Biochemist: A phenylalanine sits on a helix of our target, a Pseudomonas PqqD family chaperone of lasso peptide biosynthesis, with a strand running close by. The binder is a nanobody, numbered sequentially rather than by an antibody scheme.

The target sequence is: MSEITLSTHLSRVPDLIATEMDGDLVMMSIEKGQYFGIGGIGSRVWTLLETPMSIADLARIILQEYEVDEVTCQADLLTFAQDLLDHGVVRAS

The starting nanobody is: QVQLQESGGGLVQAGGSLRLSCAVSGINFSELTLYWYRQAPGKQRELVAIIDTGVRTDYADSAKGRFTISRDNTKNTVYLQMDNLKPEDTAVYYCNAEKVFINYWGQGTQVTVSS

Co-folded model of the target and the binder:
């Protein structure tokens, strides 16, 4: 298990099945075989990941667009990134 | 796998009460924000109640004073106590569990309130 940091780059796994439901993005976890949703700031992060990006760069953009605390934003993005990795919908490098 | 299973729905006469339950497995329940939503035929899904990890609650205007959300972390279960039910409360009720931008949905339980 690799530990992710703010310098870790994320990219989407190709050919994911995703759909919108009530404004949230719903995806299938390939690794766990279950559906889950992404909403709020997570939806914006997912859009930004159309291009591979570091977690630090994601945080920088989110801090420019939302009124959130920097430390909280960074911690939340690390947690979110780890959950996306665990669901097999992103890759880390 | 994360699983959410709602129960407690059914048919009740106006003025009656129901208690919905949602059992959650496959994830650390204490870290979740829990939601109840409902969707009536032909309408969009709407938020009913929220309970966060610190047990702070909030309610939609239509639910205030009649519905109470609660959680039991020892049973990994969130509840919705619905009192003084009205026909307009008829809907499928869904629980939702959220951990930092990721959320999981149950299959829903039907509540039907007859006049």
């Amino acid at each position: 298990m690799s530990e992710i940091t703010l310098s870790t780059h994320l990219s989407r796994v190709p050919d994911l099945i995703a759909t919108e439901m009530d404004g949230d993005l719903v995806m299938m976890s390939i690794e766990k075989g279950q559906y889950f949703g992404i909403g709020g700031i997570g939806s914006r992060v997912w859009t930004l990941l159309e291009t591979p990006m570091s977690i630090a760069d994601l945080a920088r953009i989110i801090l420019q667009e939302y009124e959130v605390d920097e430390v909280t934003c960074q911690a939340d993005l690390l947690t979110f990134a780890q959950d996306l990795l665990d669901h097999g919908v992103v890759r880390a490098s | 796998q994360v699983q959410l299973q709602e129960s407690g729905g059914g048919l009740v006469q106006a003025g009656g009460s129901l208690r919905l339950s949602c059992a959650v497995s496959g994830i650390n329940f204490s870290e979740l924000t829990l939601y109840w939503y409902r969707q009536a035929p032909g309408k969009q899904r709407e938020l009913v109640a929220i309970i966060d990890t610190g047990v702070r609650t909030d309610y939609a205007d239509s639910a205030k004073g009649r519905f109470t959300i609660s959680r039991d972390n020892t049973k990994n279960t969130v509840y919705l106590q619905m009192d003084n039910l009205k026909p307009e409360d008829t809907a499928v009720y869904y629980c939702n569990a959220e951990k930092v931008f990721i959320n999981y949905w149950g299959q829903g339980t039907q509540v039907t309130v007859s006049s």

Structural biologist: That is the target's F80. The binder's CDR3 loop lies against it and makes backbone hydrogen bonds to the target's G37 and G39. Every structure and outcome here is computed, not measured. Each trial swaps binder residues in the template, meaning the best design so far.

Biochemist: What is your verdict on F101N, in CDR3: help, hindrance or neither?

Structural biologist: A large predicted hindrance. F101 bonds through its backbone to the target's G39 and rests its ring against I41, G42, D76 and F80. Small, polar asparagine probably cannot fill that largely greasy pocket, and no reliable pose emerges.

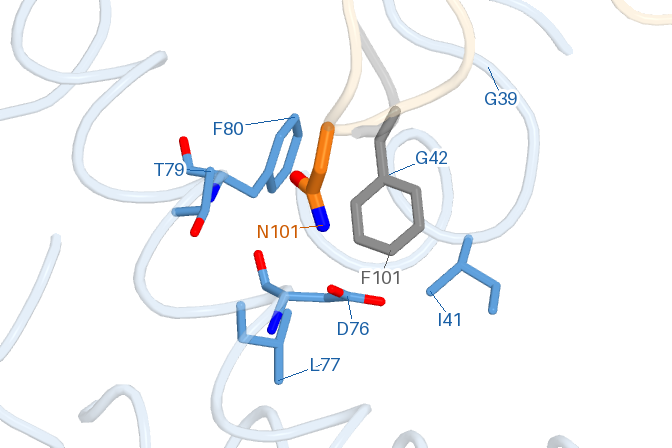
F101N near the target's I41, G42 and F80, with the old side chain gray, the new one orange and target residues blue. Throughout, dashed lines are the polar contacts of just the one model drawn; the text counts only contacts that most of the models share.

Biochemist: Does F101P strengthen binding?

Structural biologist: No, predicted binding gets much weaker, with no trustworthy placement. Proline lacks both the aromatic ring and a backbone NH, so the packing and the G39 bond could both suffer.

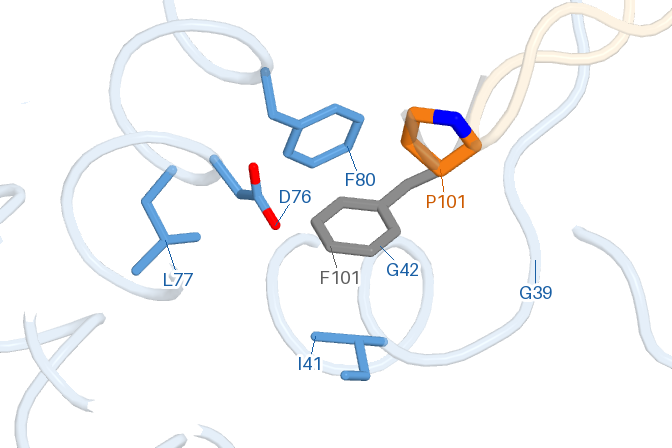
F101P beside the target's G39, I41 and F80.

Biochemist: Is V100I+F101W+I102L expected to increase affinity?

Structural biologist: No real change is expected, so the template stays. On the target, position 100 still touches D76 and T79, and 102 still meets F36, F80 and D83. Tryptophan adds L77, while the binder's Y104 loses Q34. These similar hydrophobic side chains seem tolerated together.

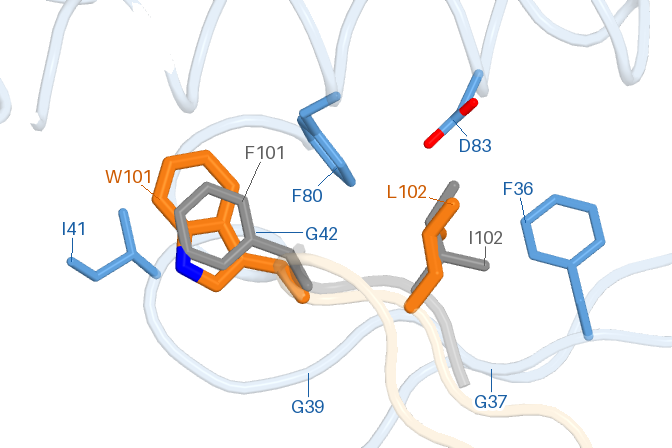
F101W and I102L with the target's F36, I41 and F80.

Biochemist: How do you judge F101V+N103M+Y104L?

Structural biologist: A severe hindrance in the prediction, with no dependable pose. Two rings go, including Y104, which lies against the target's Q34, F36 and H87 and hydrogen-bonds to H87. I suspect those losses, but cannot separate the three swaps.

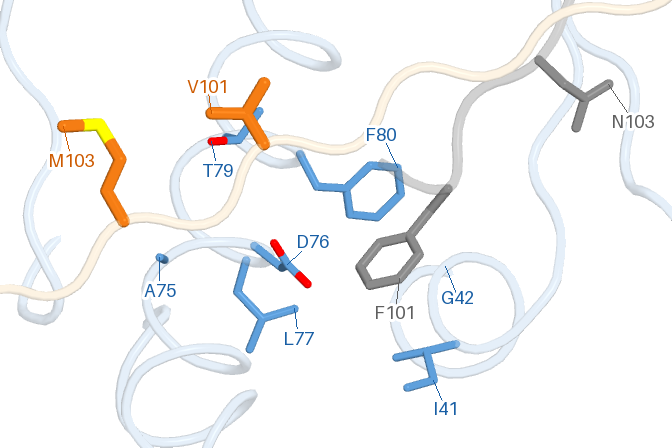
F101V and N103M overlaid on the template's pose, near the target's I41, D76 and F80.

Biochemist: Does K99H make binding stronger?

Structural biologist: Yes, modelled binding strengthens, and this becomes the template. The CDR3 lysine's salt bridge to the target's helical D83 becomes a histidine hydrogen bond, and the binder's N103 stops packing against G37. A less flexible partner may suit D83, though the contacts alone don't explain the gain.

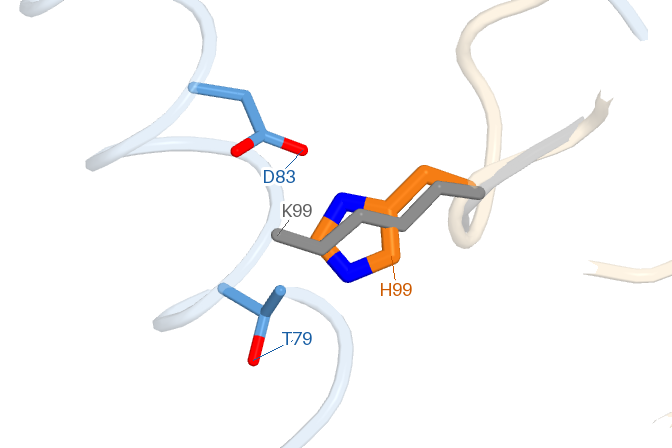
K99H by the target's T79 and D83.

Biochemist: Should we expect higher affinity from N103Y?

Structural biologist: No, about the same is expected, and it is not kept. Tyrosine preserves the backbone bond to the target's G37 and lies over G37 and G39, while the binder's framework W105 reaches F36. Extra contact need not bring a benefit.

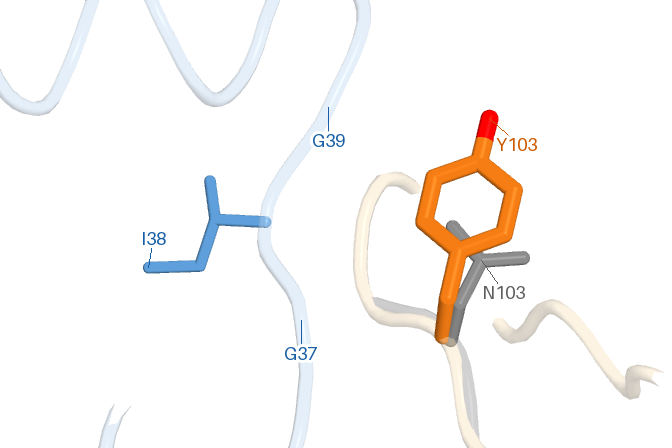
N103Y along the target's G37, I38 and G39.

Biochemist: Does E98R+F101Y+N103Y help, hinder or do neither?

Structural biologist: It is predicted to help, and all three swaps enter the template. Position 98, in CDR3, has no steady target contact before or after. Y101 keeps phenylalanine's contacts, Y103 covers the two glycines, and W105 meets the target's Y35 and F36. N103Y alone was neutral, so the gain seems to need at least one other swap, but I cannot say which.

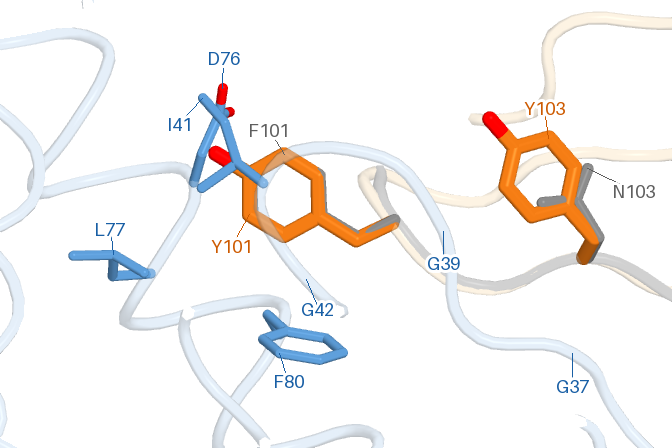
F101Y and N103Y with the target's G37, G39, I41 and F80.

Biochemist: Does Y101W+I102P+Y104R tighten binding?

Structural biologist: No, computed binding is far weaker, and the pose is uncertain. Tryptophan was tolerated earlier, so I suspect the others: proline may distort the loop where I102 meets the target's F36 and F80, and arginine removes the ring beside H87.

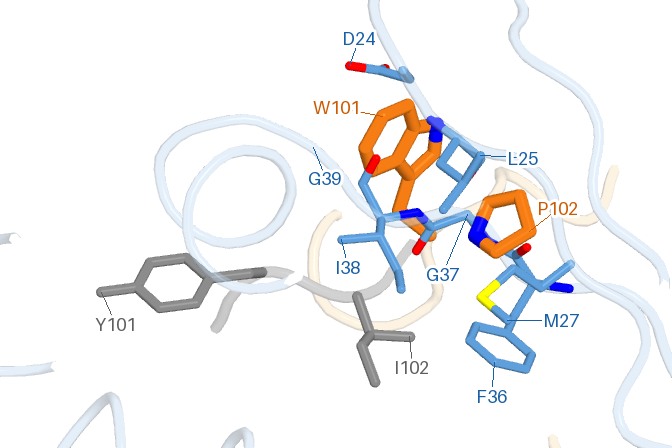
Y101W and I102P overlaid on the template's pose, near the target's M27, F36 and G37.

Biochemist: Is an affinity gain expected from H99S+I102V+Y103G?

Structural biologist: No, a large decrease is expected, with no convincing pose. All three side chains shrink. Serine may fall short of the target's D83, valine offers F36 and F80 less surface, and glycine may loosen the stretch paired with G37.

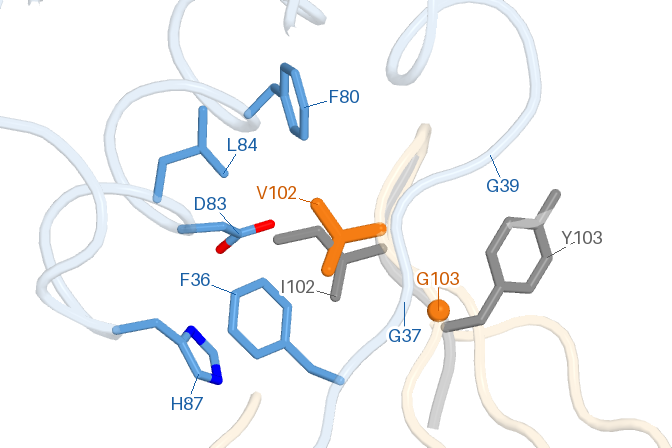
I102V and Y103G near the target's F36, G37 and F80.

Biochemist: Your verdict on Y101G+I102R+Y103D?

Structural biologist: A major predicted hindrance, and the model cannot place the binder with confidence. Glycine would empty the pocket, while two charges replace side chains resting on the target's phenylalanines and glycines. Any of these could contribute.

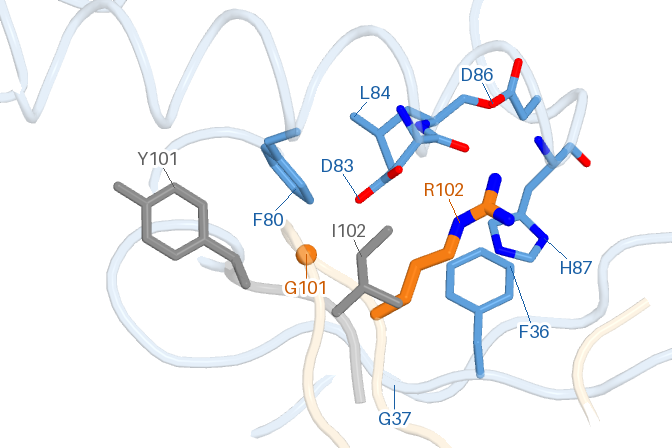
Y101G and I102R overlaid on the template's pose, near the target's F36, F80 and D83.

Biochemist: Does Y104K strengthen binding?

Structural biologist: No, predicted binding falls sharply. Lysine keeps only the target's F36, losing Q34 and both the packing and hydrogen bond with H87. The binder's framework V2 also loses its backbone bond to Q34, and W105 leaves Y35 and F36. The tyrosine apparently braces this whole end of the interface.

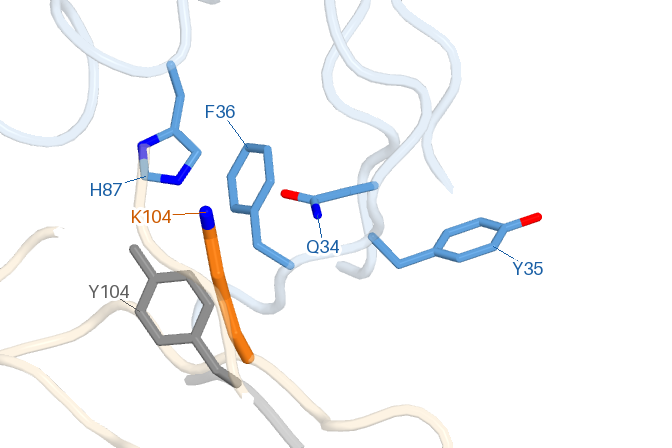
Y104K among the target's Q34, Y35, F36 and H87.

Biochemist: Is H99K+Y101F+Y103H expected to raise affinity?

Structural biologist: No, a steep drop is expected. The salt bridge to the target's D83 returns and F101 keeps the pocket contacts, but H103 misses G39 and Y104 loses Q34. Undoing the favorable K99H plausibly contributes, though it isn't isolated here.

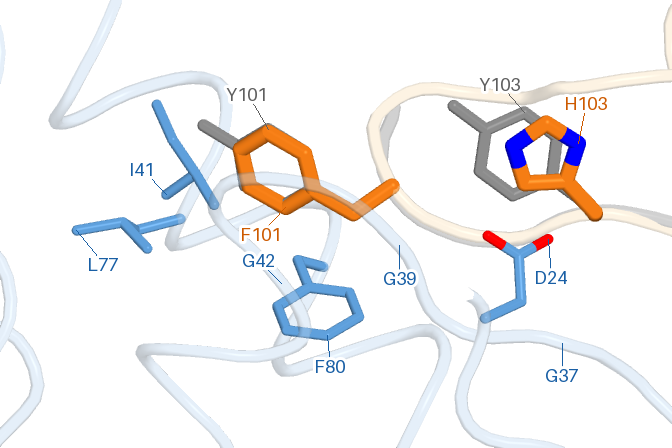
Y101F and Y103H with the target's G37, G39 and F80.

Biochemist: Is V100T+Y101F+Y103M a help, a hindrance or neither?

Structural biologist: A hindrance, the prediction says, though milder than the last. T100 and F101 keep their predecessors' contacts. Methionine holds the target's G37 but not G39, and Y104 again loses Q34. Tyrosine may cover the glycines better, but the three swaps share the result.

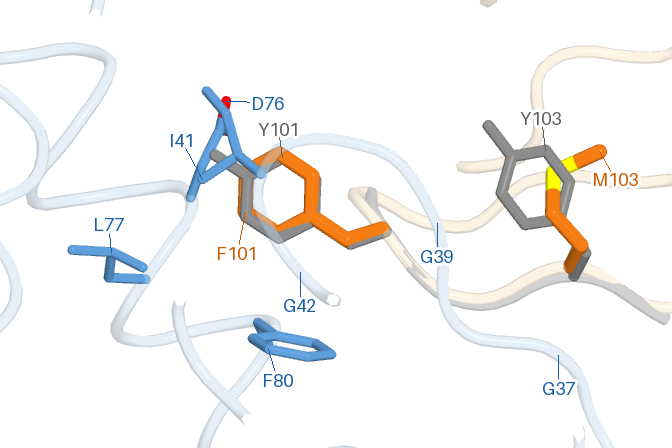
Y101F and Y103M near the target's G37, G39 and I41.

Biochemist: Does binding strengthen with Y101N+I102N+Y104T?

Structural biologist: No, modelled binding weakens greatly, leaving no credible pose. Small polar groups replace three side chains that cover the target's I41, F80 and F36, probably removing much of the hydrophobic contact.

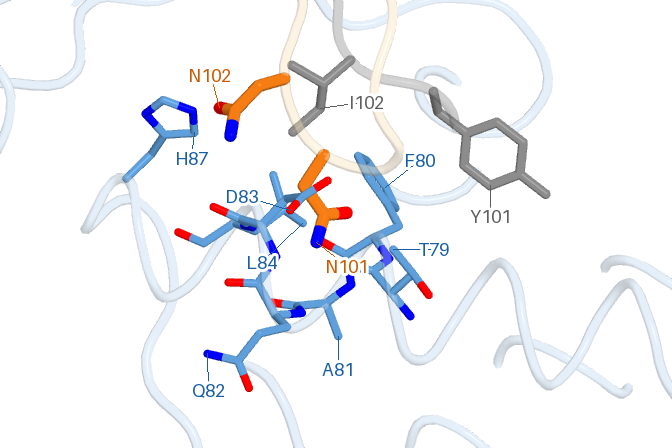
Y101N and I102N overlaid on the template's pose, near the target's F80, D83 and L84.

Biochemist: Would you expect Y101N alone to increase affinity?

Structural biologist: No, I expect a large decrease. Asparagine keeps the backbone bond to the target's G39 and still touches G42 and F80, but loses I41 and D76. That suggests backbone pairing is not enough without a filled pocket.

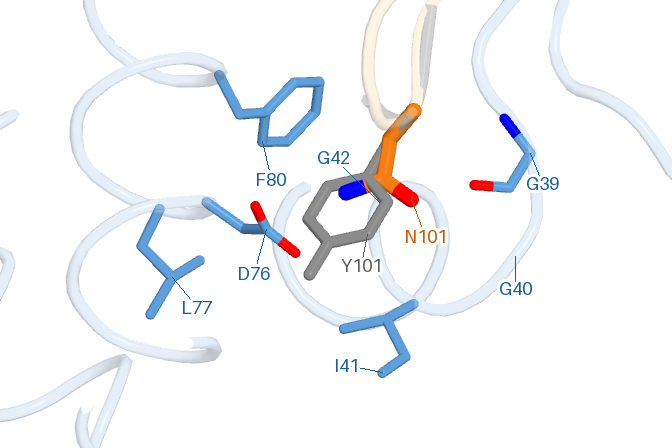
Y101N beside the target's G39, I41, D76 and F80.

Biochemist: And your verdict on H99Q+Y101I+Y104N?

Structural biologist: A large predicted hindrance, without a reliable pose. Glutamine might still bond to the target's D83, but branched isoleucine is a poor copy of a flat ring, and asparagine probably cannot span Q34, F36 and H87. Their separate effects are unknown.

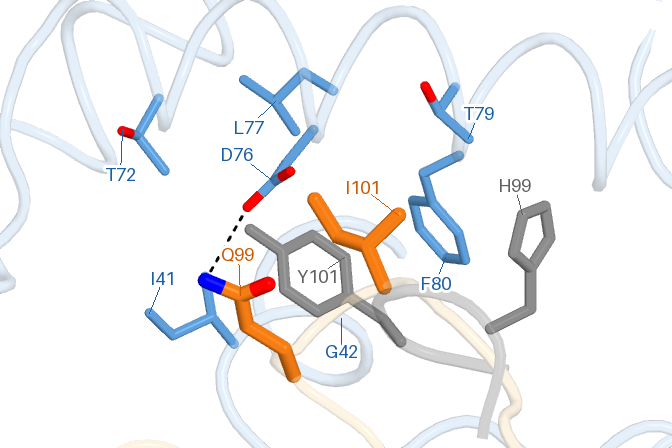
Y101I and H99Q near the target's I41, D76, T79 and F80.

Biochemist: Which design comes out best overall?

Structural biologist: The one carrying E98R+K99H+F101Y+N103Y. Its predicted binding is far better than the start's, although the modelled interface is only moderately confident.

Its sequence is: QVQLQESGGGLVQAGGSLRLSCAVSGINFSELTLYWYRQAPGKQRELVAIIDTGVRTDYADSAKGRFTISRDNTKNTVYLQMDNLKPEDTAVYYCNARHVYIYYWGQGTQVTVSS

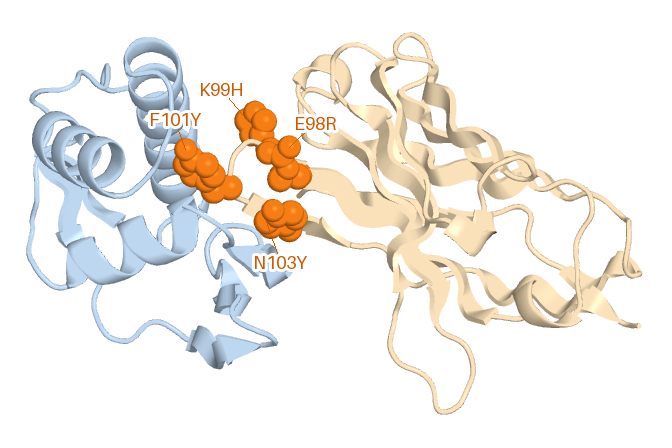
The final complex, with the target pale blue, the binder pale orange and side chains that differ from the start as orange spheres.

Biochemist: So what does this target want from a binder?

Structural biologist: The predictions favor a CDR3 that pairs its backbone with the target's G37 and G39 and presents rings at two places. Binder position 101 wants an aromatic side chain against I41, G42 and F80, and 104 favors tyrosine against Q34, F36 and H87. Between them, 102 suits isoleucine or leucine over F36 and F80. Histidine beats lysine at 99, facing D83. Valine at 100 and tyrosine at 103 fit, and arginine at 98 comes along, though none shows a benefit alone. Avoid asparagine or proline at 101 and lysine at 104, and be wary of shrinking or charging several of these packing residues at once.